# A two-helix minibinder on a Streptomyces HEPN domain

The binder covers a mostly helical surface of a SAV-6107-like HEPN domain-containing protein from Streptomyces. Leucines, alanines and glycines line this face, with arginines along its edges. The starting binder, 76 residues long, lays two helices across it.

Target sequence: MRAEAPVHRWPDVGRMVDWRSADALVLTADSVLNRAVEAPPARELVEERSRRLRRGLGEWCEVFAGATHPGARALVRAGRRRVSRPEGGGGEENAWLVLRQVAALVRGFHDLAVRLRGHEGAESP

Starting binder: MRRRRRRRRRRRRRRREEFIEQIYDEVDIIDDLERSTKKFLKSSGGGEKEFIIEVLRKLIDRFEEFEREYLKLLRR

The two are predicted to dock like this:
């Protein structure tokens, strides 16, 4: 039996991800991303969405923590930077801009995980 | 009363400095993603089809748009 191609270590996203929660979270991320940058929502909503999206982003970083693919590693570095760095006491504008970045990373992780799930082949429900 | 005005001015300057720092953080993220994408394409010989590259490119494009938006807001 011949040796295989170079191996990238990937998480088993079909088993590791709570897909109902992930799909609901990405809808929240999309609602943030679909809003104009100059029109932030109310401060309380920004704060609530930030807590939810940051927690979910942290969970995505843990799902991909062992991945060896350089693109996945870069995504995890970006996610951890945003999870560990709140606005630093900045104003509402800074919090809104940071929220948009967090939302974009959540969408990116979700897109990647969906593609990995499909790439691993059809899994029986 | 004058001390309170100076504290407000210092807070506004700190907010702008933090905003600029977010822009630099954005540039660092973009650069890291681009380097990682380039490195992968180079090692794969350029002919490999990679859905991951599409995901990363889309994310990079979005962060580049954020950077342009941030710079526009700063000039106000």

All structures are models, and every binding verdict is a computed prediction, not a measurement. Each round makes swaps in the best design so far and is compared with it. Target residues are labelled as such, and all others are the binder's.

## The edges of the interface

Problem: Does F19V+E54F reduce the binder's affinity for the target?

Solution: Yes, predicted affinity falls sharply, and the swaps are discarded. F19 rests against target L97, and E54 forms a salt bridge with target R115. Valine has less reach and phenylalanine has no charge, so either could matter, but the variant has no reliable placement to inspect.

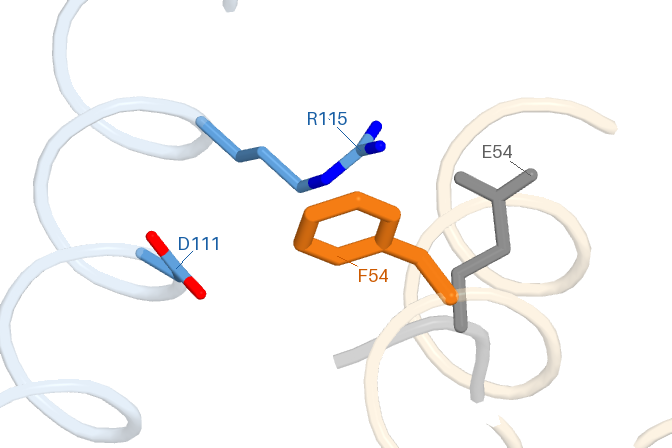
E54F near target D111 and R115, with the old side chain gray, the new one orange and target residues blue. Dashes in these pictures mark polar contacts in a single prediction; the discussion ignores those that don't recur across predictions.

Problem: Could you tell me whether F51E+I52R improves affinity?

Solution: No, computed affinity drops steeply, so neither swap stays. F51 lies against target R115, L116 and H119, and I52 against target W10, H69 and L112. Charges probably suit this largely nonpolar patch poorly, and the model cannot settle on a binding position.

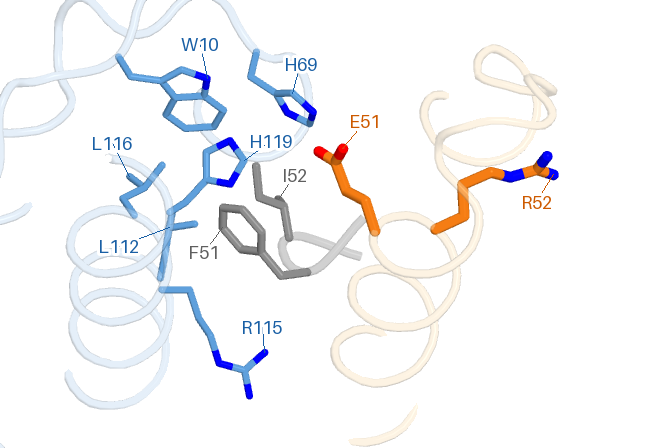
F51E+I52R overlaid on the earlier pose, near target W10, H69, L112 and R115.

Problem: Does F19Y+D32Y disrupt association with the target?

Solution: Yes, predicted association is badly disrupted, and the pair is dropped. One swap adds a hydroxyl to the ring beside target L97, while the other removes the charge paired with target R77. With no dependable pose, their effects cannot be separated.

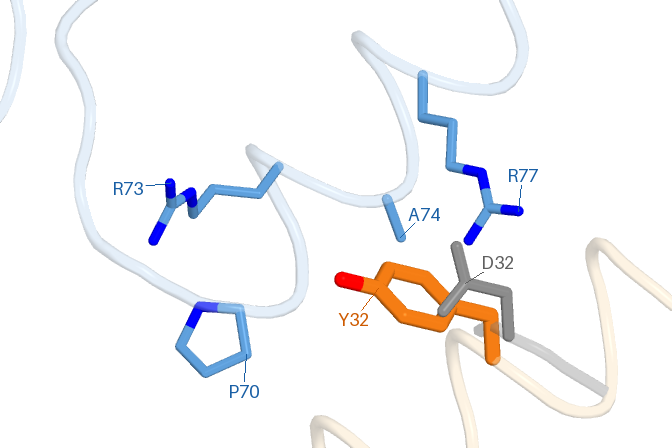
D32Y near target P70, R73, A74 and R77.

Problem: Does E26K+E54K reduce affinity?

Solution: Yes, modelled affinity decreases greatly, and both glutamates stay. E26 hydrogen-bonds to target Q101, and E54 pairs with target R115. Lysines may be repelled by this arginine-rich face, although the variant's placement is too uncertain to show it.

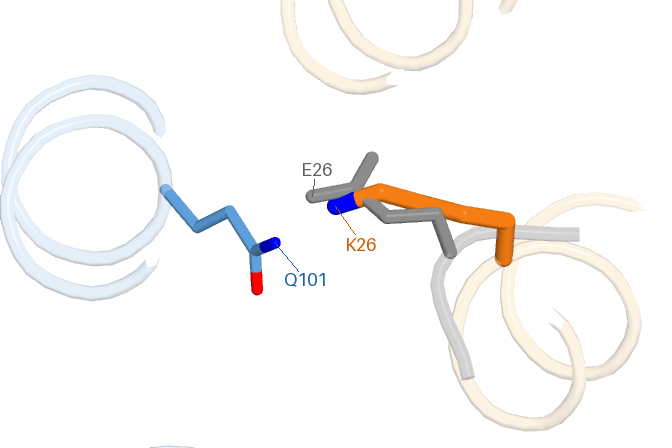
E26K overlaid on the earlier pose, beside target Q101.

## Helix faces and flanks

Problem: I'd like to know whether F66Y+E67I improves affinity.

Solution: No, predicted affinity drops, and the swaps are set aside. F66 sits against target R100, Q101 and A104, whereas tyrosine touches target L33 and R100. Its hydroxyl may push the ring off its seat. Position 67 has no lasting target contact either way, but an indirect effect remains possible.

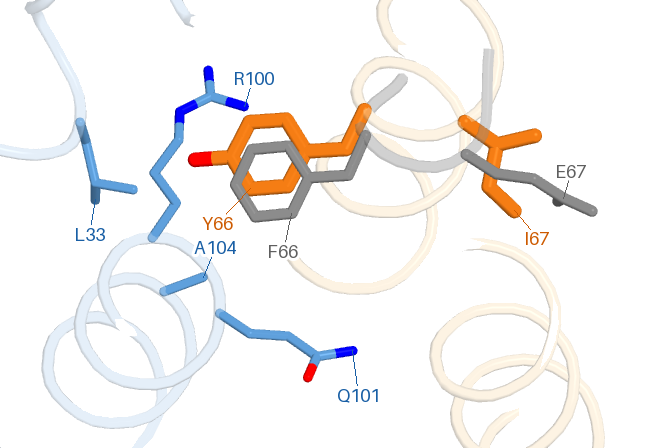
F66Y+E67I with target L33, R100, Q101 and A104.

Problem: Does E17R disrupt association?

Solution: No, computed association is about the same, and the swap is not kept. Neither side chain holds a contact with the target, which probably explains why reversing the charge matters so little. Q22 loses its hydrogen bond to target R82 at no evident cost.

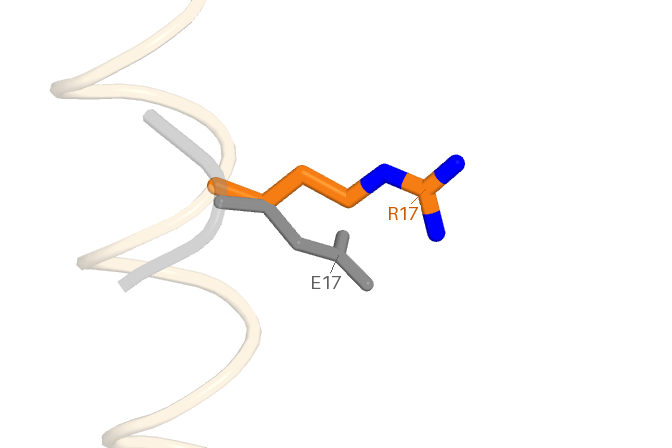
E17R, with the old binder overlaid on the new pose and no target residue close enough to draw.

Problem: Does Q22E+F40L reduce affinity?

Solution: No, predicted affinity increases, making this the best design so far. Glutamate turns the hydrogen bond with target R82 into a salt bridge and still touches target N94 and V98. Leucine keeps phenylalanine's contacts with target H69 and P70. Elsewhere, E26 loses its hydrogen bond to target Q101. The new charge pair is a plausible benefit, but neither swap is tested alone.

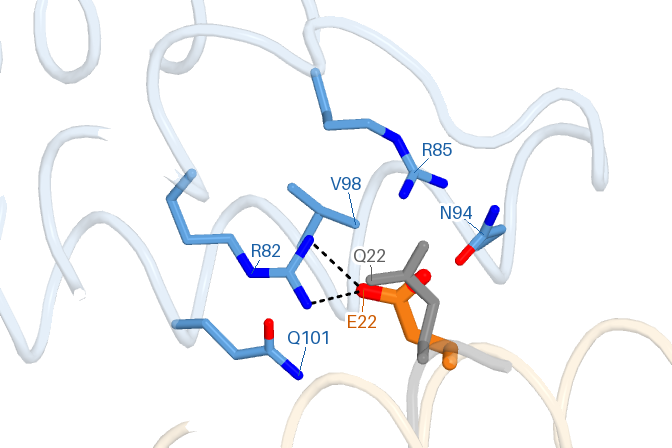
Q22E among target R82, R85, N94, V98 and Q101.

Problem: Could you tell me whether L33R+R62E improves affinity?

Solution: No, expected affinity plunges, and the pair is rejected. The binder's L33 touches target A74, while R62 lies along target L33 and A104. No convincing complex emerges. Arginine may be too polar beside the alanine, and glutamate may be too short to cover what R62 does.

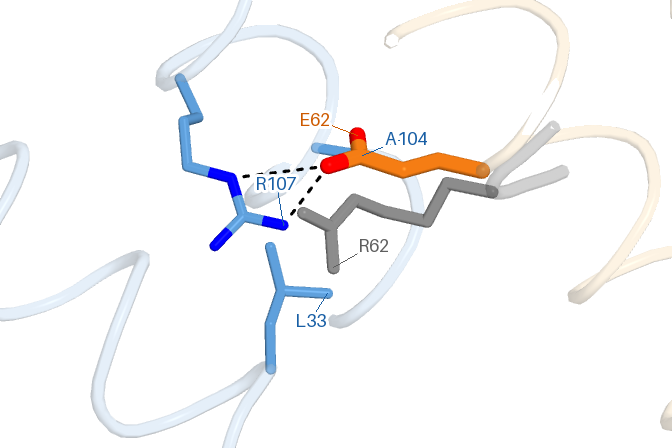
R62E near target L33, A104 and R107.

## Along helix 1 and across to helix 2

Problem: Does R15N+I52V disrupt association?

Solution: No, predicted association is promoted, and both swaps carry forward. Asparagine gives up the salt bridge to target E93 and only grazes target G90 and G91. Valine stays against target W10, H69 and G71 but loses target L112. These contacts do not explain the gain.

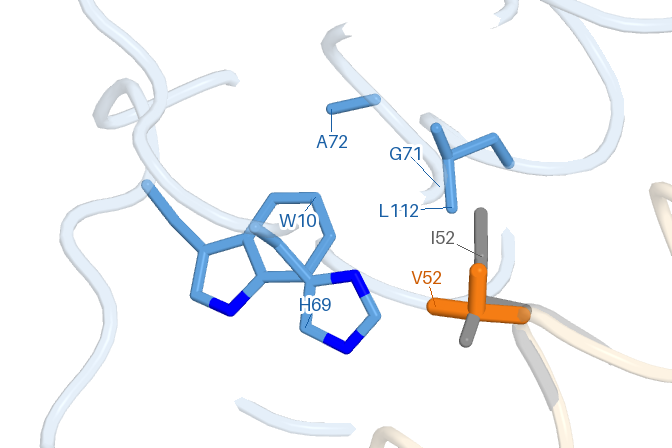
I52V among target W10, H69, G71 and L112.

Problem: Does F19D+E22N+L56F reduce affinity?

Solution: Yes, computed affinity decreases markedly, and none is kept. Aspartate loses the ring's contact with target L97, and asparagine loses the salt bridges E22 now makes with target R82 and R85. F56 reaches target H69, G71 and L75, where leucine only brushes the glycine. The helix 1 losses may outweigh that added contact, or the new ring may itself crowd the interface.

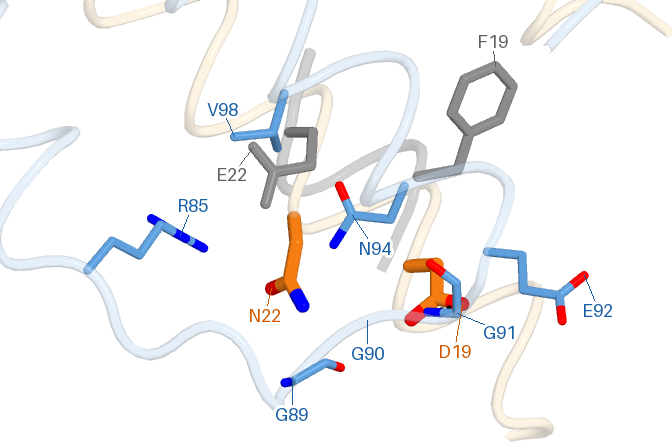
E22N+F19D near target R85, G90, N94 and V98.

Problem: I'd like to know whether S36W+L40D improves affinity.

Solution: No, predicted affinity drops a long way, and the swaps are abandoned. S36 hydrogen-bonds to target R77, and L40 covers target H69 and P70. In the variant the binder shifts, with tryptophan against target H8 and aspartate just reaching target P6. D28 also loses its salt bridge to target R81. Added bulk and a misplaced charge could each dislodge the helix.

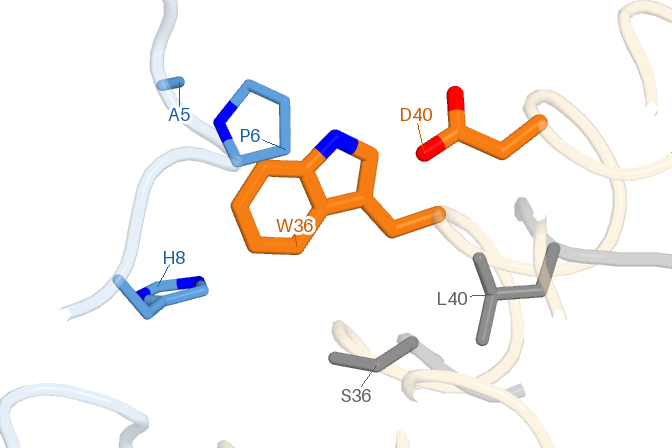
S36W+L40D near target A5, P6 and H8, with the old binder overlaid on the new pose.

Problem: Does E26L disrupt association?

Solution: No, modelled association is promoted, and this becomes the best design so far. Glutamate by now hardly reaches target Q101, whereas leucine nestles against it. Replacing a poorly partnered charge with a nonpolar side chain probably makes this spot easier to bury. Nearby, F19 moves from target L97 to target N94, and Y70 gains a hydrogen bond to that asparagine.

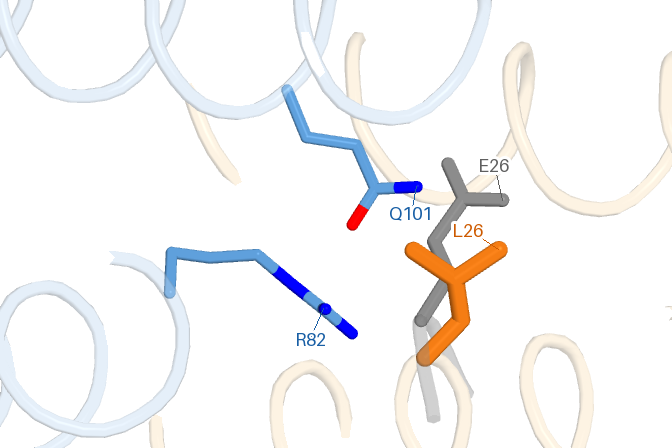
E26L beside target R82 and Q101.

## The connecting loop and both helices

Problem: Does S44W+V52N reduce affinity?

Solution: Yes, predicted affinity falls heavily, and both swaps go. S44, in the loop, has no regular target contact, while V52 fits against target W10, H69 and G71. Burying a polar amide there is probably costly, but the complex is too uncertain to rule out the loop swap.

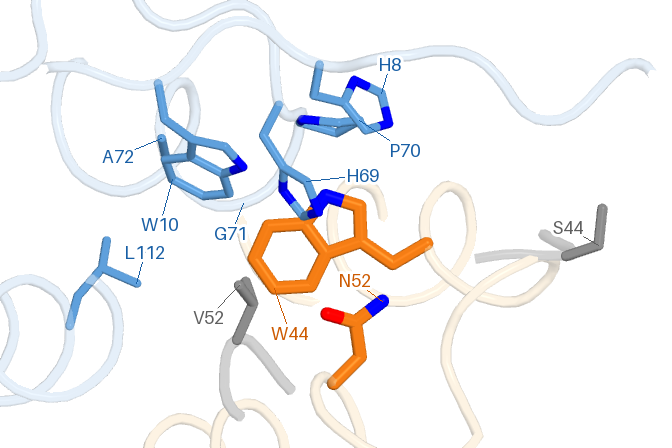
V52N+S44W overlaid on the earlier pose, near target H8, W10, H69 and G71.

Problem: Could you tell me whether I29Q+F51P improves affinity?

Solution: No, computed affinity is much lower, so the pair is discarded. I29 leans on target R81, but glutamine merely skims target A74. Of F51's partners, target L112, R115, L116 and H119, proline retains only the arginine. It offers less surface and may also distort helix 2.

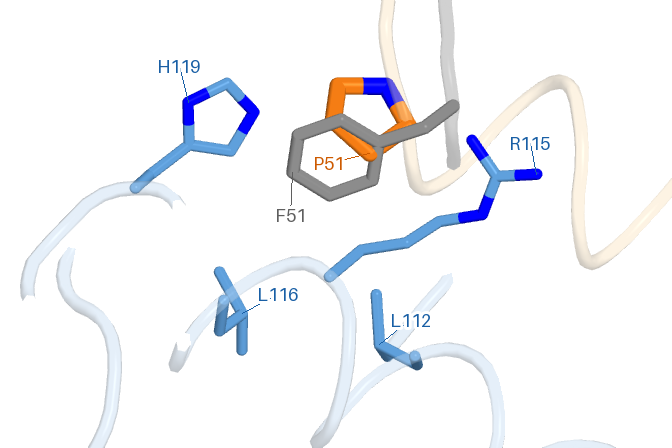
F51P beside target L112, R115, L116 and H119.

Problem: Does E22K+S44N disrupt association?

Solution: Yes, predicted association is severely disrupted, and neither swap survives. No trustworthy pose is found. S44 has no steady contact to lose, but lysine puts a positive charge where E22 pairs with target R82 and R85. Repulsion is a likely cause, consistent with the earlier variants at position 22.

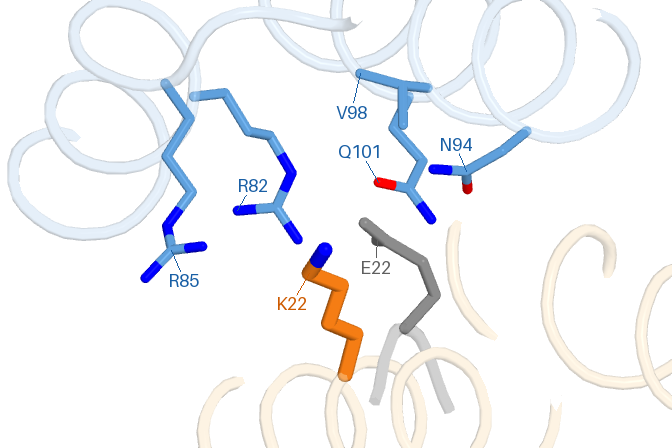
E22K near target R82, R85, N94 and Q101.

Problem: Does F19W+D25L+V55L reduce affinity?

Solution: No, modelled affinity increases, and all three swaps carry forward. Tryptophan keeps the contact with target N94, adds target E93 and hydrogen-bonds to the backbone of target G90. L25 trades salt bridges with target R81, R82 and R85 for packing against the first of these. L55 keeps valine's contacts with target G108, D111 and L112 and also reaches target L75. A fuller fit may offset the lost charge pairs, though no single swap can be credited.

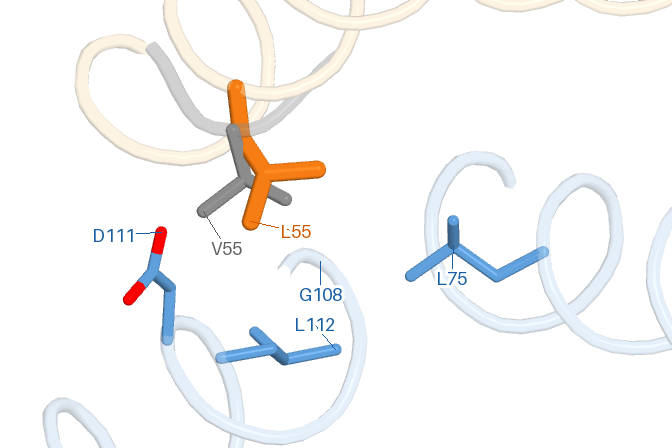
V55L among target L75, G108, D111 and L112.

Problem: I'd like to know whether K42A+E48D+E69V improves affinity.

Solution: No, expected affinity drops sharply, and the swaps are rejected. K42 has no persistent target contact, but E48 pairs with target R115 and E69 with target R100. Shortening one acid and removing the other may weaken both salt bridges, though the model gives no firm pose to check.

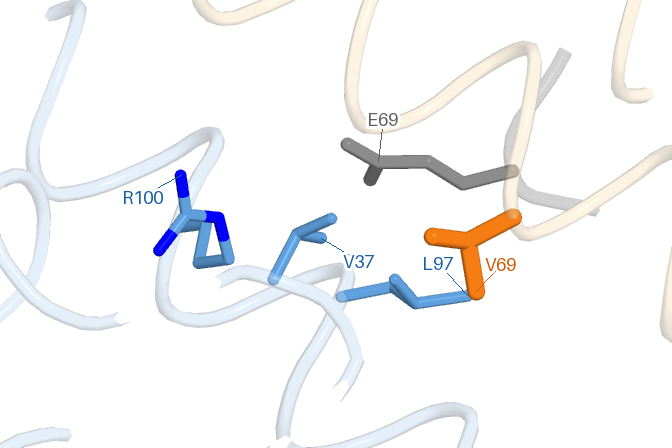
E69V near target V37, L97 and R100.

Problem: Does S43R+F66Y disrupt association?

Solution: Yes, predicted association is strongly disrupted, and the pair is dropped. S43 holds no target contact, while F66 lies against target R100, Q101 and A104. The variant cannot be placed reliably. Both designs containing Y66 fare worse, which casts suspicion on the hydroxyl without isolating it.

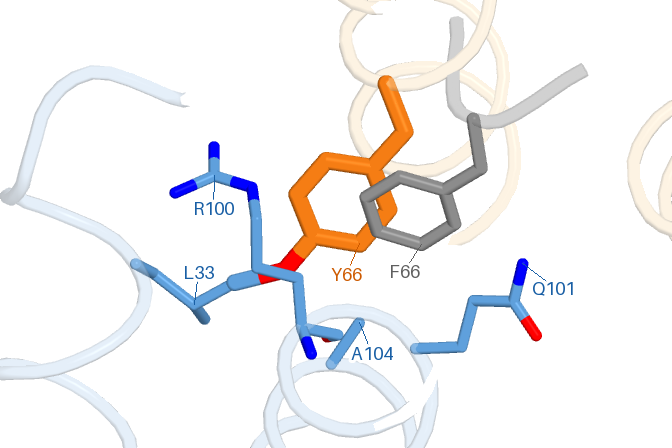
F66Y near target L33, R100, Q101 and A104.

## The whole binding surface

The best design overall carries R15N+F19W+Q22E+D25L+E26L+F40L+I52V+V55L. Its interface is modelled with confidence, and it is predicted to bind far better than the starting design.

Final binder: MRRRRRRRRRRRRRNREEWIEEIYLLVDIIDDLERSTKKLLKSSGGGEKEFVIELLRKLIDRFEEFEREYLKLLRR

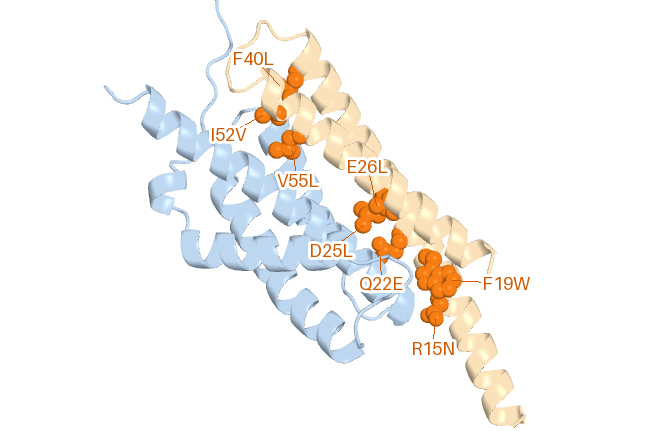
The final complex, with the target pale blue, the binder pale orange and side chains that differ from the start as orange spheres.

The predictions favor a nonpolar core on helix 2: F51 and L55 against target L112, V52 by target H69 and G71, and L59, F63 and F66 around target A104 and L105. On helix 1, they favor L26 against target Q101, the only swap to help on its own, along with L40 over target P70 and W19 beside the target's glycine loop.

Around that core, they favor acids facing the target's arginines: E22 with target R82 and R85, D28 with target R81, D32 with target R77, E48 with target R115 and E69 with target R100. Not every salt bridge is needed, since the design advances without those at positions 15 and 25.

The predictions argue against lysine at 22, 26 or 54, charge at 33, 40 or 51, polar side chains at 52, proline at 51 and tyrosine at 66. These warnings come from combined swaps, so each remains an inference.